# Designing a minibinder against a DUF952 domain-containing protein

This site on a DUF952 domain-containing protein mixes two kinds of chemistry. A helix exposes alanines, a valine and a phenylalanine, with carboxylates beside them and a strongly acidic tail beyond. A binder has to cover nonpolar surface while accommodating nearby charges that are costly to take out of water.

Target sequence: MPPILHLTRTGPWNDAQGTGVYPVPGPDPFIHCCHPRQLAGVVERFYPAPNNDVLVLTVDPDGLRFVVERAVDVGDDFPHLYGELPVDAVTDVRPLAVALADAEFADDEDDED

Starting binder, 92 residues: SERLKRAFRRIFRVYGIDPENAAEGLKKFKENLKEHENFFKRFKDKKEVIDALKEVLEEILGESKDEEARKALEKFLEKDMKEVEKFIRKVQ

Structure prediction before any mutation:
């Protein structure tokens, strides 16, 4: 399974670290996530530059209810987390610029065939 | 390396660095170099990383017609790049 990423900002992430959970932000009843190959497109559509205060969380899906659902307006399938995100499930936190640069090299790790 | 150049173009887009607007973004990129430390660690050949960074800056400068953006890019390449190179070479 490719890595699962969630985009947030410093404020909400700091709040979550204080309470132990990252809440569903709304209005959708799930937390929006994506895979590395989808990251650039999500940023272009929803996080206009300058956006250097955006953080990318890497999420361990074990024990979490992820449902892959089609975003009709995009024509692609995205992982949606139904429920809160425990801070303990976040395995990495990167500034957006770092995560986008890393995504250029993600294929090296996934090319196992 | 085209992948390195694409990575830097993505980084610069986040900071709002483009042919029409560069001054604030370049300042923020320099101030946040430490955040990119793990990215720079991926590469044993720091010269390749530094060359790609310079090439992207020079591409943006070559496309720029905005006087303030051009001045910021030229200043960065002439003065700030030495500190940036030093940081990149120091990363293990």
């Amino acid at each position: 399974m490719p890595p699962i990423l969630h985009l947030t900002r410093t404020g909400p992430w700091n709040d979550a670290q204080g309470t132990g959970v990252y809440p569903v932000p709304g209005p959708d009843p799930f937390i929006h996530c994506c895979h590395p190959r989808q990251l650039a497109g999500v940023v272009e559509r929803f996080y206009p530059a300058p956006n250097n205060d955006v953080l990318v969380l890497t999420v361990d899906p074990d024990g979490l209810r992820f449902v892959v659902e089609r975003a009709v307006d995009v024509g692609d399938d995205f992982p949606h987390l139904y429920g809160e995100l425990p801070v303990d499930a976040v395995t990495d936190v990167r500034p957006l610029a770092v995560a986008l640069a890393d995504a250029e090299f993600a294929d090296d790790e996934d090319d196992e065939d | 390396s085209e992948r390195l150049k694409r990575a830097f173009r993505r980084i610069f887009r986040v900071y709002g660095i483009d042919p029409e607007n560069a001054a604030e973004g370049l300042k923020k990129f320099k101030e946040n170099l430490k955040e990119h430390e793990n990215f720079f660690k991926r590469f044993k050949d720091k010269k390749e990383v530094i060359d790609a960074l310079k090439e992207v800056l020079e591409e943006i400068l070559g496309e720029s017609k905005d006087e303030e953006a051009r001045k910021a890019l030229e200043k960065f390449l002439e003065k700030d790049m030495k500190e940036v190179e030093k940081f990149i070479r120091k990363v293990q």

Binder helices 1 and 2 initially lie against the target from P95 to F105, and helix 1 also reaches the target loop at N51 and N52. All structures and outcomes here are computed predictions, not measurements. Each variant is made from and compared with the parent sequence, meaning the best design up to that point.

## A7F+Y15I

The A7F+Y15I variant is predicted to leave the binder far less able to bind. In the parent sequence, A7 sits against target A101 and E104, and Y15 against target N52 and A97. The variant cannot be placed reliably. Crowding by phenylalanine is plausible, but neither edit can be blamed alone.

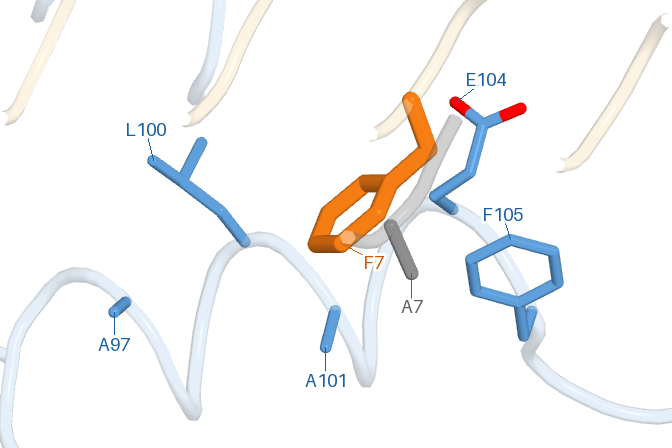
A7F beside target A101, E104 and F105, with the old side chain gray, the new one orange and target residues blue. Each close-up shows one of several predicted models, with close polar atoms joined by dashes; some don't hold up in repeat predictions, and the text doesn't count them.

## E58R+E63K

E58R+E63K raises predicted affinity, and both edits are carried forward. Neither helix 3 position makes a lasting target contact before or after, so contacts do not explain the gain. Trading acids for bases may improve long-range attraction to this acidic target.

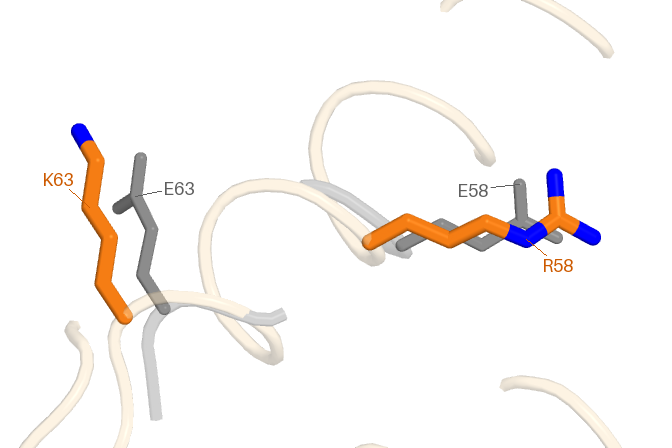
E58R+E63K, with no target residue near enough to draw.

## R3K

The R3K variant is expected to bind about as well as the parent sequence, which keeps R3. Either side chain reaches from helix 1 to target F105, suggesting that lysine's long, positively charged chain is an adequate substitute.

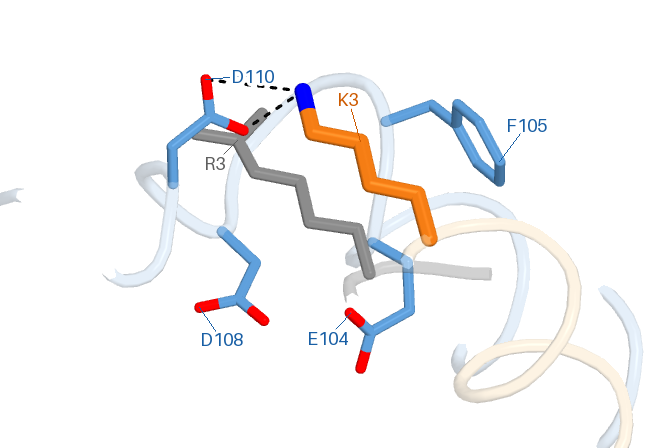
R3K with target E104, F105, D108 and D110.

## I11L

With I11L, affinity is predicted to fall sharply. I11 on helix 1 covers target A97 and A101, whereas the leucine variant has no dependable binding geometry. The two side chains have the same size, so the fit against these alanines probably depends on where the chain branches.

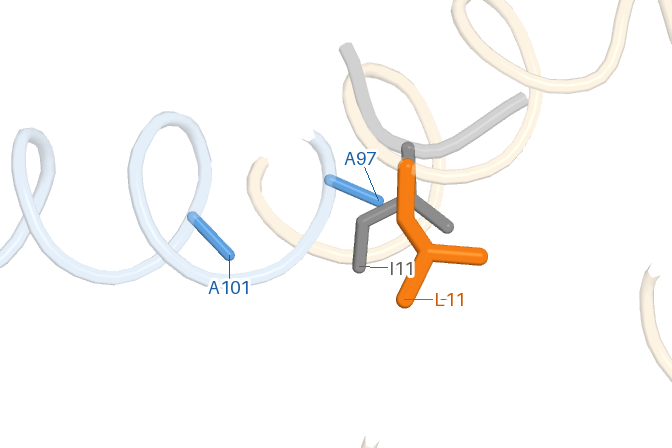
I11L facing target A97 and A101.

## V14T

V14T is predicted to leave the binder less able to bind. V14 on helix 1 nestles among target N51, N52, L96 and A97, with a backbone hydrogen bond to N51. Threonine keeps all this and adds a backbone bond to N52. The cost of partly burying its hydroxyl may outweigh that addition.

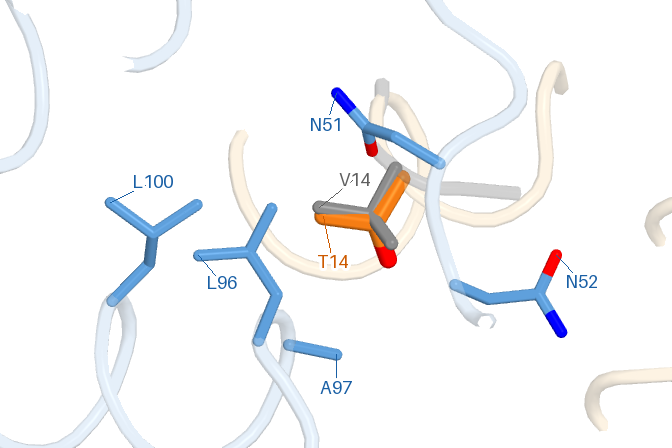
V14T among target N51, N52, L96 and A97.

## L4F

L4F raises modelled affinity and joins the parent sequence. Both residues touch target F105 from helix 1, but an aromatic ring may cover it more fully. The gain comes even though binder E35 loses contact with target P95, and binder H36 with target A97.

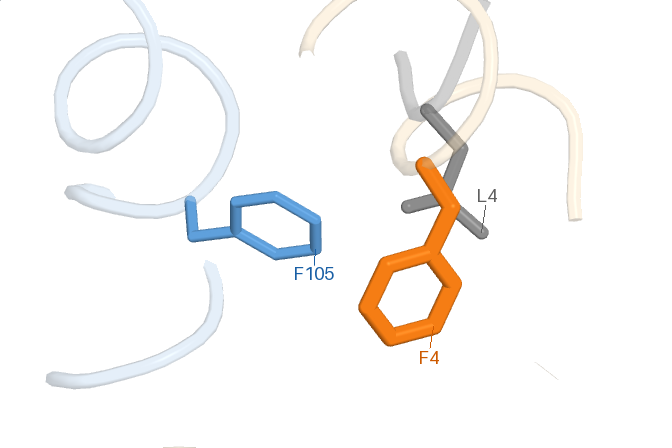
L4F beside target F105.

## F4Y+R10Q

The F4Y+R10Q variant is expected to bind far less avidly than the parent sequence. Y4 still meets target F105. Further along helix 1, Q10 keeps target L100 but loses arginine's packing and salt bridge with target E104. The binder's E35 and H36 regain their lost contacts, without rescuing the variant. The missing charge, the added hydroxyl or both could be responsible.

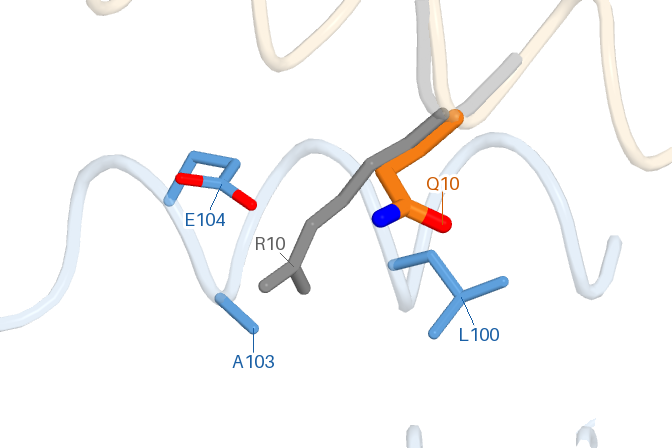
R10Q with target L100, A103 and E104.

## R3N+H36F

With R3N+H36F, affinity is predicted to increase, and both edits are kept. N3 trades a salt bridge with target D108 for a hydrogen bond to the backbone of target E104, still touching F105. On helix 2, F36 covers target A97 and V98, where histidine reaches only V98, and binder E35 returns to target P95. Phenylalanine plausibly suits this nonpolar patch, though this comparison cannot separate the edits.

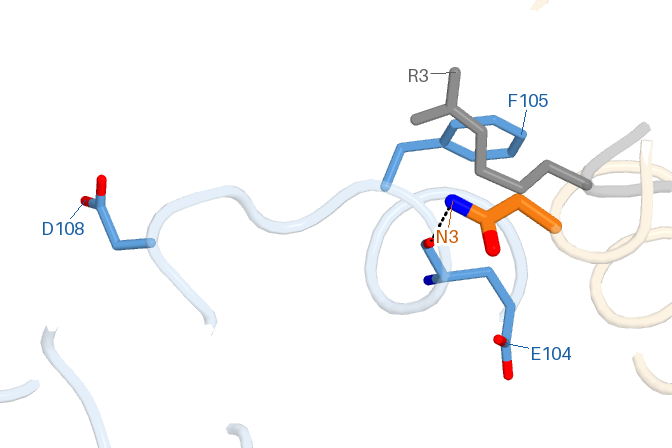
R3N with target E104, F105 and D108.

## N3R

The N3R reversal is predicted to leave the binder about as able to bind, so N3 stays. Arginine keeps target F105 and gives up the backbone hydrogen bond at no evident cost. This points to H36F as the source of the preceding gain.

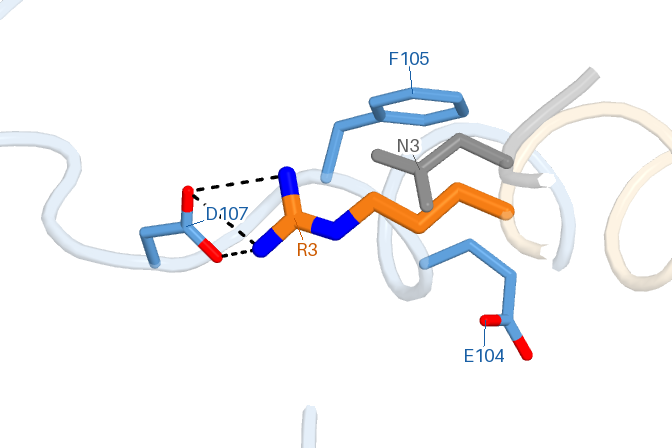
N3R with target E104, F105 and D107.

## N3R+R13A

N3R+R13A lowers predicted affinity. R3 picks up a salt bridge with target D107, but helix 1 loses the one between R13 and target E44, and A13 only grazes target A49. Binder V14 also loses its backbone bond to target N52. Since N3R alone is neutral, R13A is the likely cause, perhaps by loosening this end of the helix.

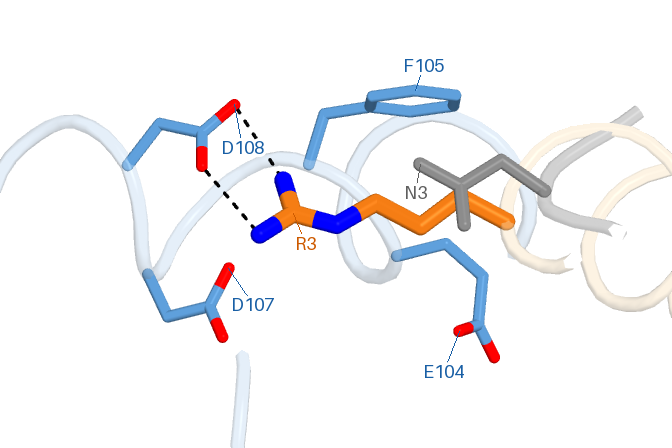
N3R with target E104, F105, D107 and D108.

## F36W+F39L

The F36W+F39L variant is expected to bind much less avidly than the parent sequence. The original helix 2 rings share the target helix, F36 over A97 and V98, and F39 over A101, D102 and F105. Enlarging one and shrinking the other leaves no trustworthy arrangement from which to read a cause.

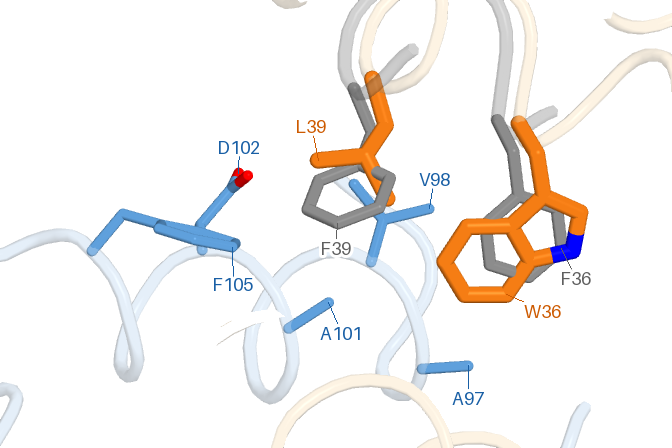
F36W+F39L along target A97, V98, A101, D102 and F105.

## N3I+F39N

With N3I+F39N, computed affinity decreases. I3 touches target F105 and D108 but loses the hydrogen bond to E104. N39 hydrogen-bonds to target D102 while giving up phenylalanine's packing, and binder R42 gains contact with target F105. Lost nonpolar coverage is a reasonable explanation, although the edits are not separated.

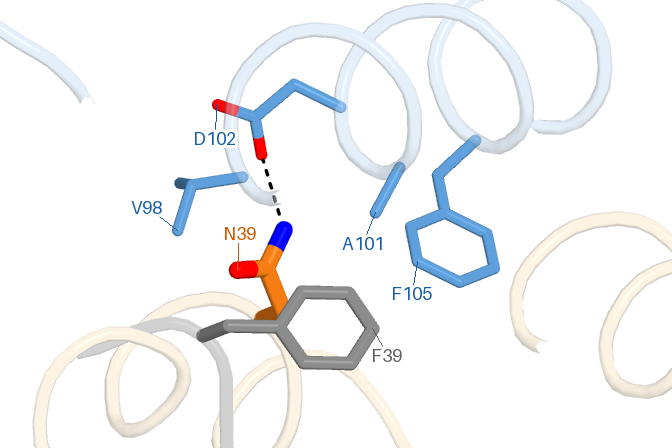
F39N with target V98, A101, D102 and F105.

## E35D

E35D is predicted to leave binding essentially unchanged, and E35 is retained. Both acids rest against target P95 from helix 2, so this peripheral contact seems to tolerate a shorter chain.

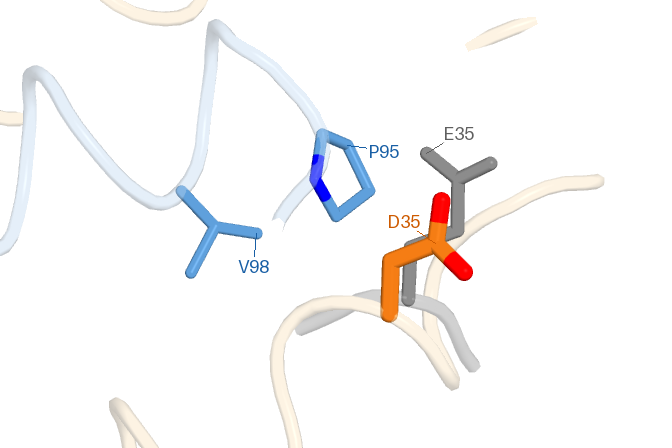
E35D near target P95 and V98.

## F39H

F39H lowers modelled affinity. Histidine touches target V98 and F105 and hydrogen-bonds to D102, but leaves A101. Binder A7 gains target F105, while binder R42 loses its salt bridge with target D102. As with asparagine, a polar bond appears to be poor compensation for a nonpolar ring over A101.

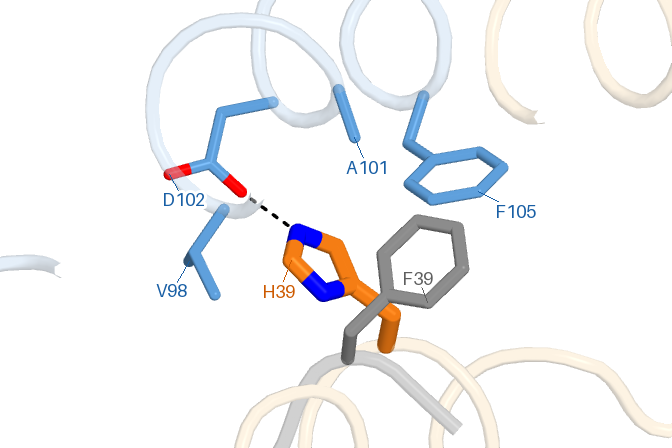
F39H with target V98, A101, D102 and F105.

## N3R+E37K

The N3R+E37K variant is expected to bind about as well as the parent sequence and is not adopted. Here R3 preserves asparagine's contacts with target E104 and F105, while position 37 on helix 2 has no persistent partner in either form. Binder Y15 gains target A97, and binder V14 loses its backbone bond to target N52. Extra positive charge evidently does not always help.

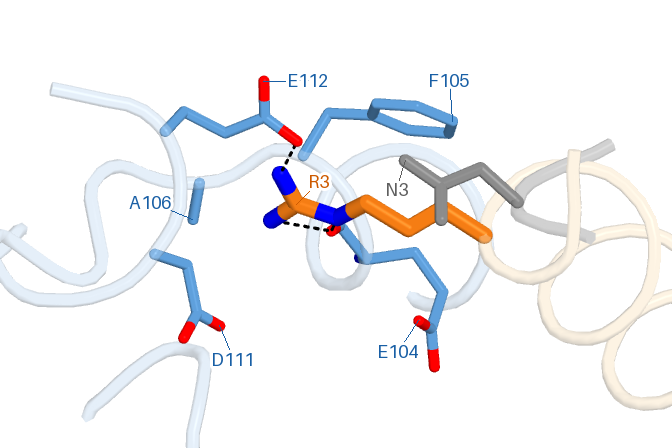
N3R with target E104, F105, D111 and E112.

## R6I+F39L

With R6I+F39L, affinity is predicted to decrease. I6 on helix 1 still touches target E104 but cannot form arginine's salt bridge, and L39 keeps target F105 while losing A101 and D102. Binder N3 loses its hydrogen bond, and binder A7 gains target F105. Either edit could account for the decline.

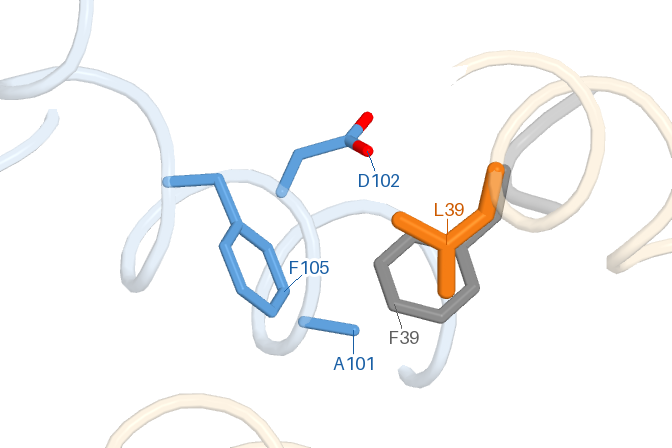
F39L with target A101, D102 and F105.

## F36W+F39W

F36W+F39W is predicted to leave the binder far less able to bind. W36 adds target A101 to its contacts with A97 and V98, while W39 spans target V98, A101 and F105 and hydrogen-bonds to D102. These contacts do not explain the loss, though neighboring indoles may be too bulky to seat comfortably.

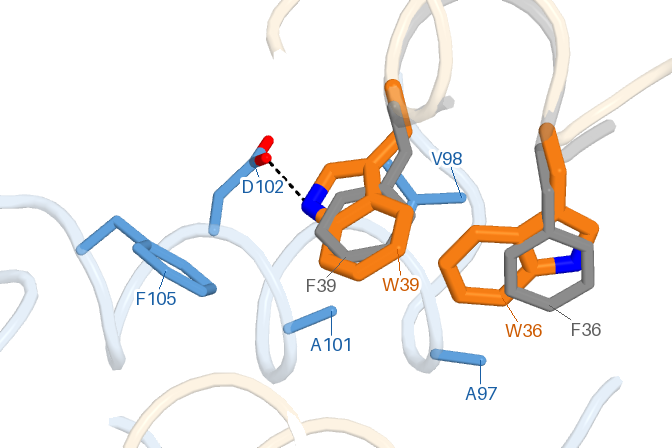
F36W+F39W along target A97, V98, A101, D102 and F105.

## V14F+E35N

V14F+E35N greatly lowers predicted affinity. F14 keeps target L96 and A97 but loses valine's packing and backbone bonds with target N51 and N52. Binder Y15 shifts from target N52 to A97, which binder I11 no longer touches. N35 still meets target P95. Displacement from the loop by the larger ring is plausible, but a contribution from E35N cannot be excluded.

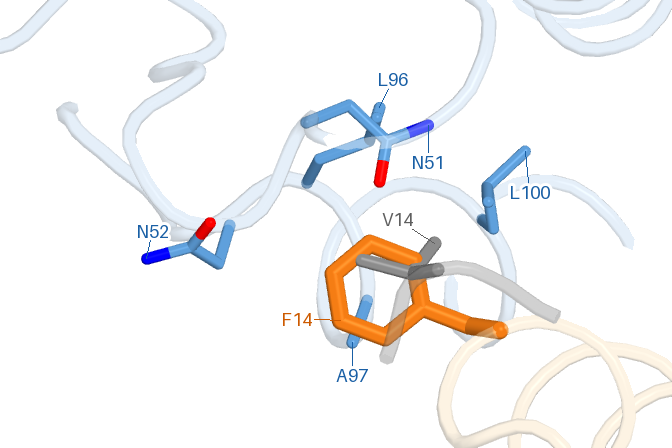
V14F among target N51, N52, L96 and A97.

## The resulting design and what the target wants

The best design carries R3N+L4F+H36F+E58R+E63K. Its interface is confidently modelled, and it is predicted to bind far better than the starting binder.

Final sequence: SENFKRAFRRIFRVYGIDPENAAEGLKKFKENLKEFENFFKRFKDKKEVIDALKEVLREILGKSKDEEARKALEKFLEKDMKEVEKFIRKVQ

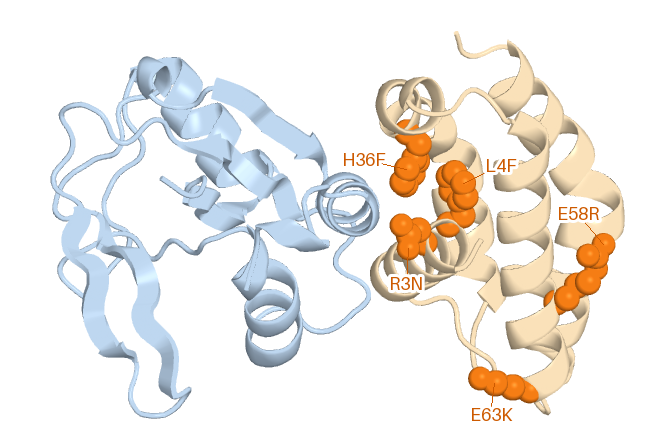
The final complex, with the target pale blue, the binder pale orange and side chains that differ from the start as orange spheres.

The predictions favor a closely fitted nonpolar center. Binder F4 meets target F105, F36 covers target A97 and V98, and F39 covers target A101 and F105. Helix 1 does best with beta-branched, nonpolar residues: I11 against the target's alanines and V14 at its N51–N52 loop. Binder A7 and Y15 are worth keeping, although they are tested only together.

Around this center, the predictions favor positive charge in particular places: binder R13 opposite target E44, the R58 and K63 pair away from the interface, and, less certainly, R6 and R10 near target E104. Binder positions 3, 35 and 37 show some latitude. The changes to avoid are leucine at 11, polar residues at 14 or 39 and, judging from paired edits, extra bulk at 7, 14, 36 or 39. An added hydrogen bond does not appear to repay a poorer nonpolar fit.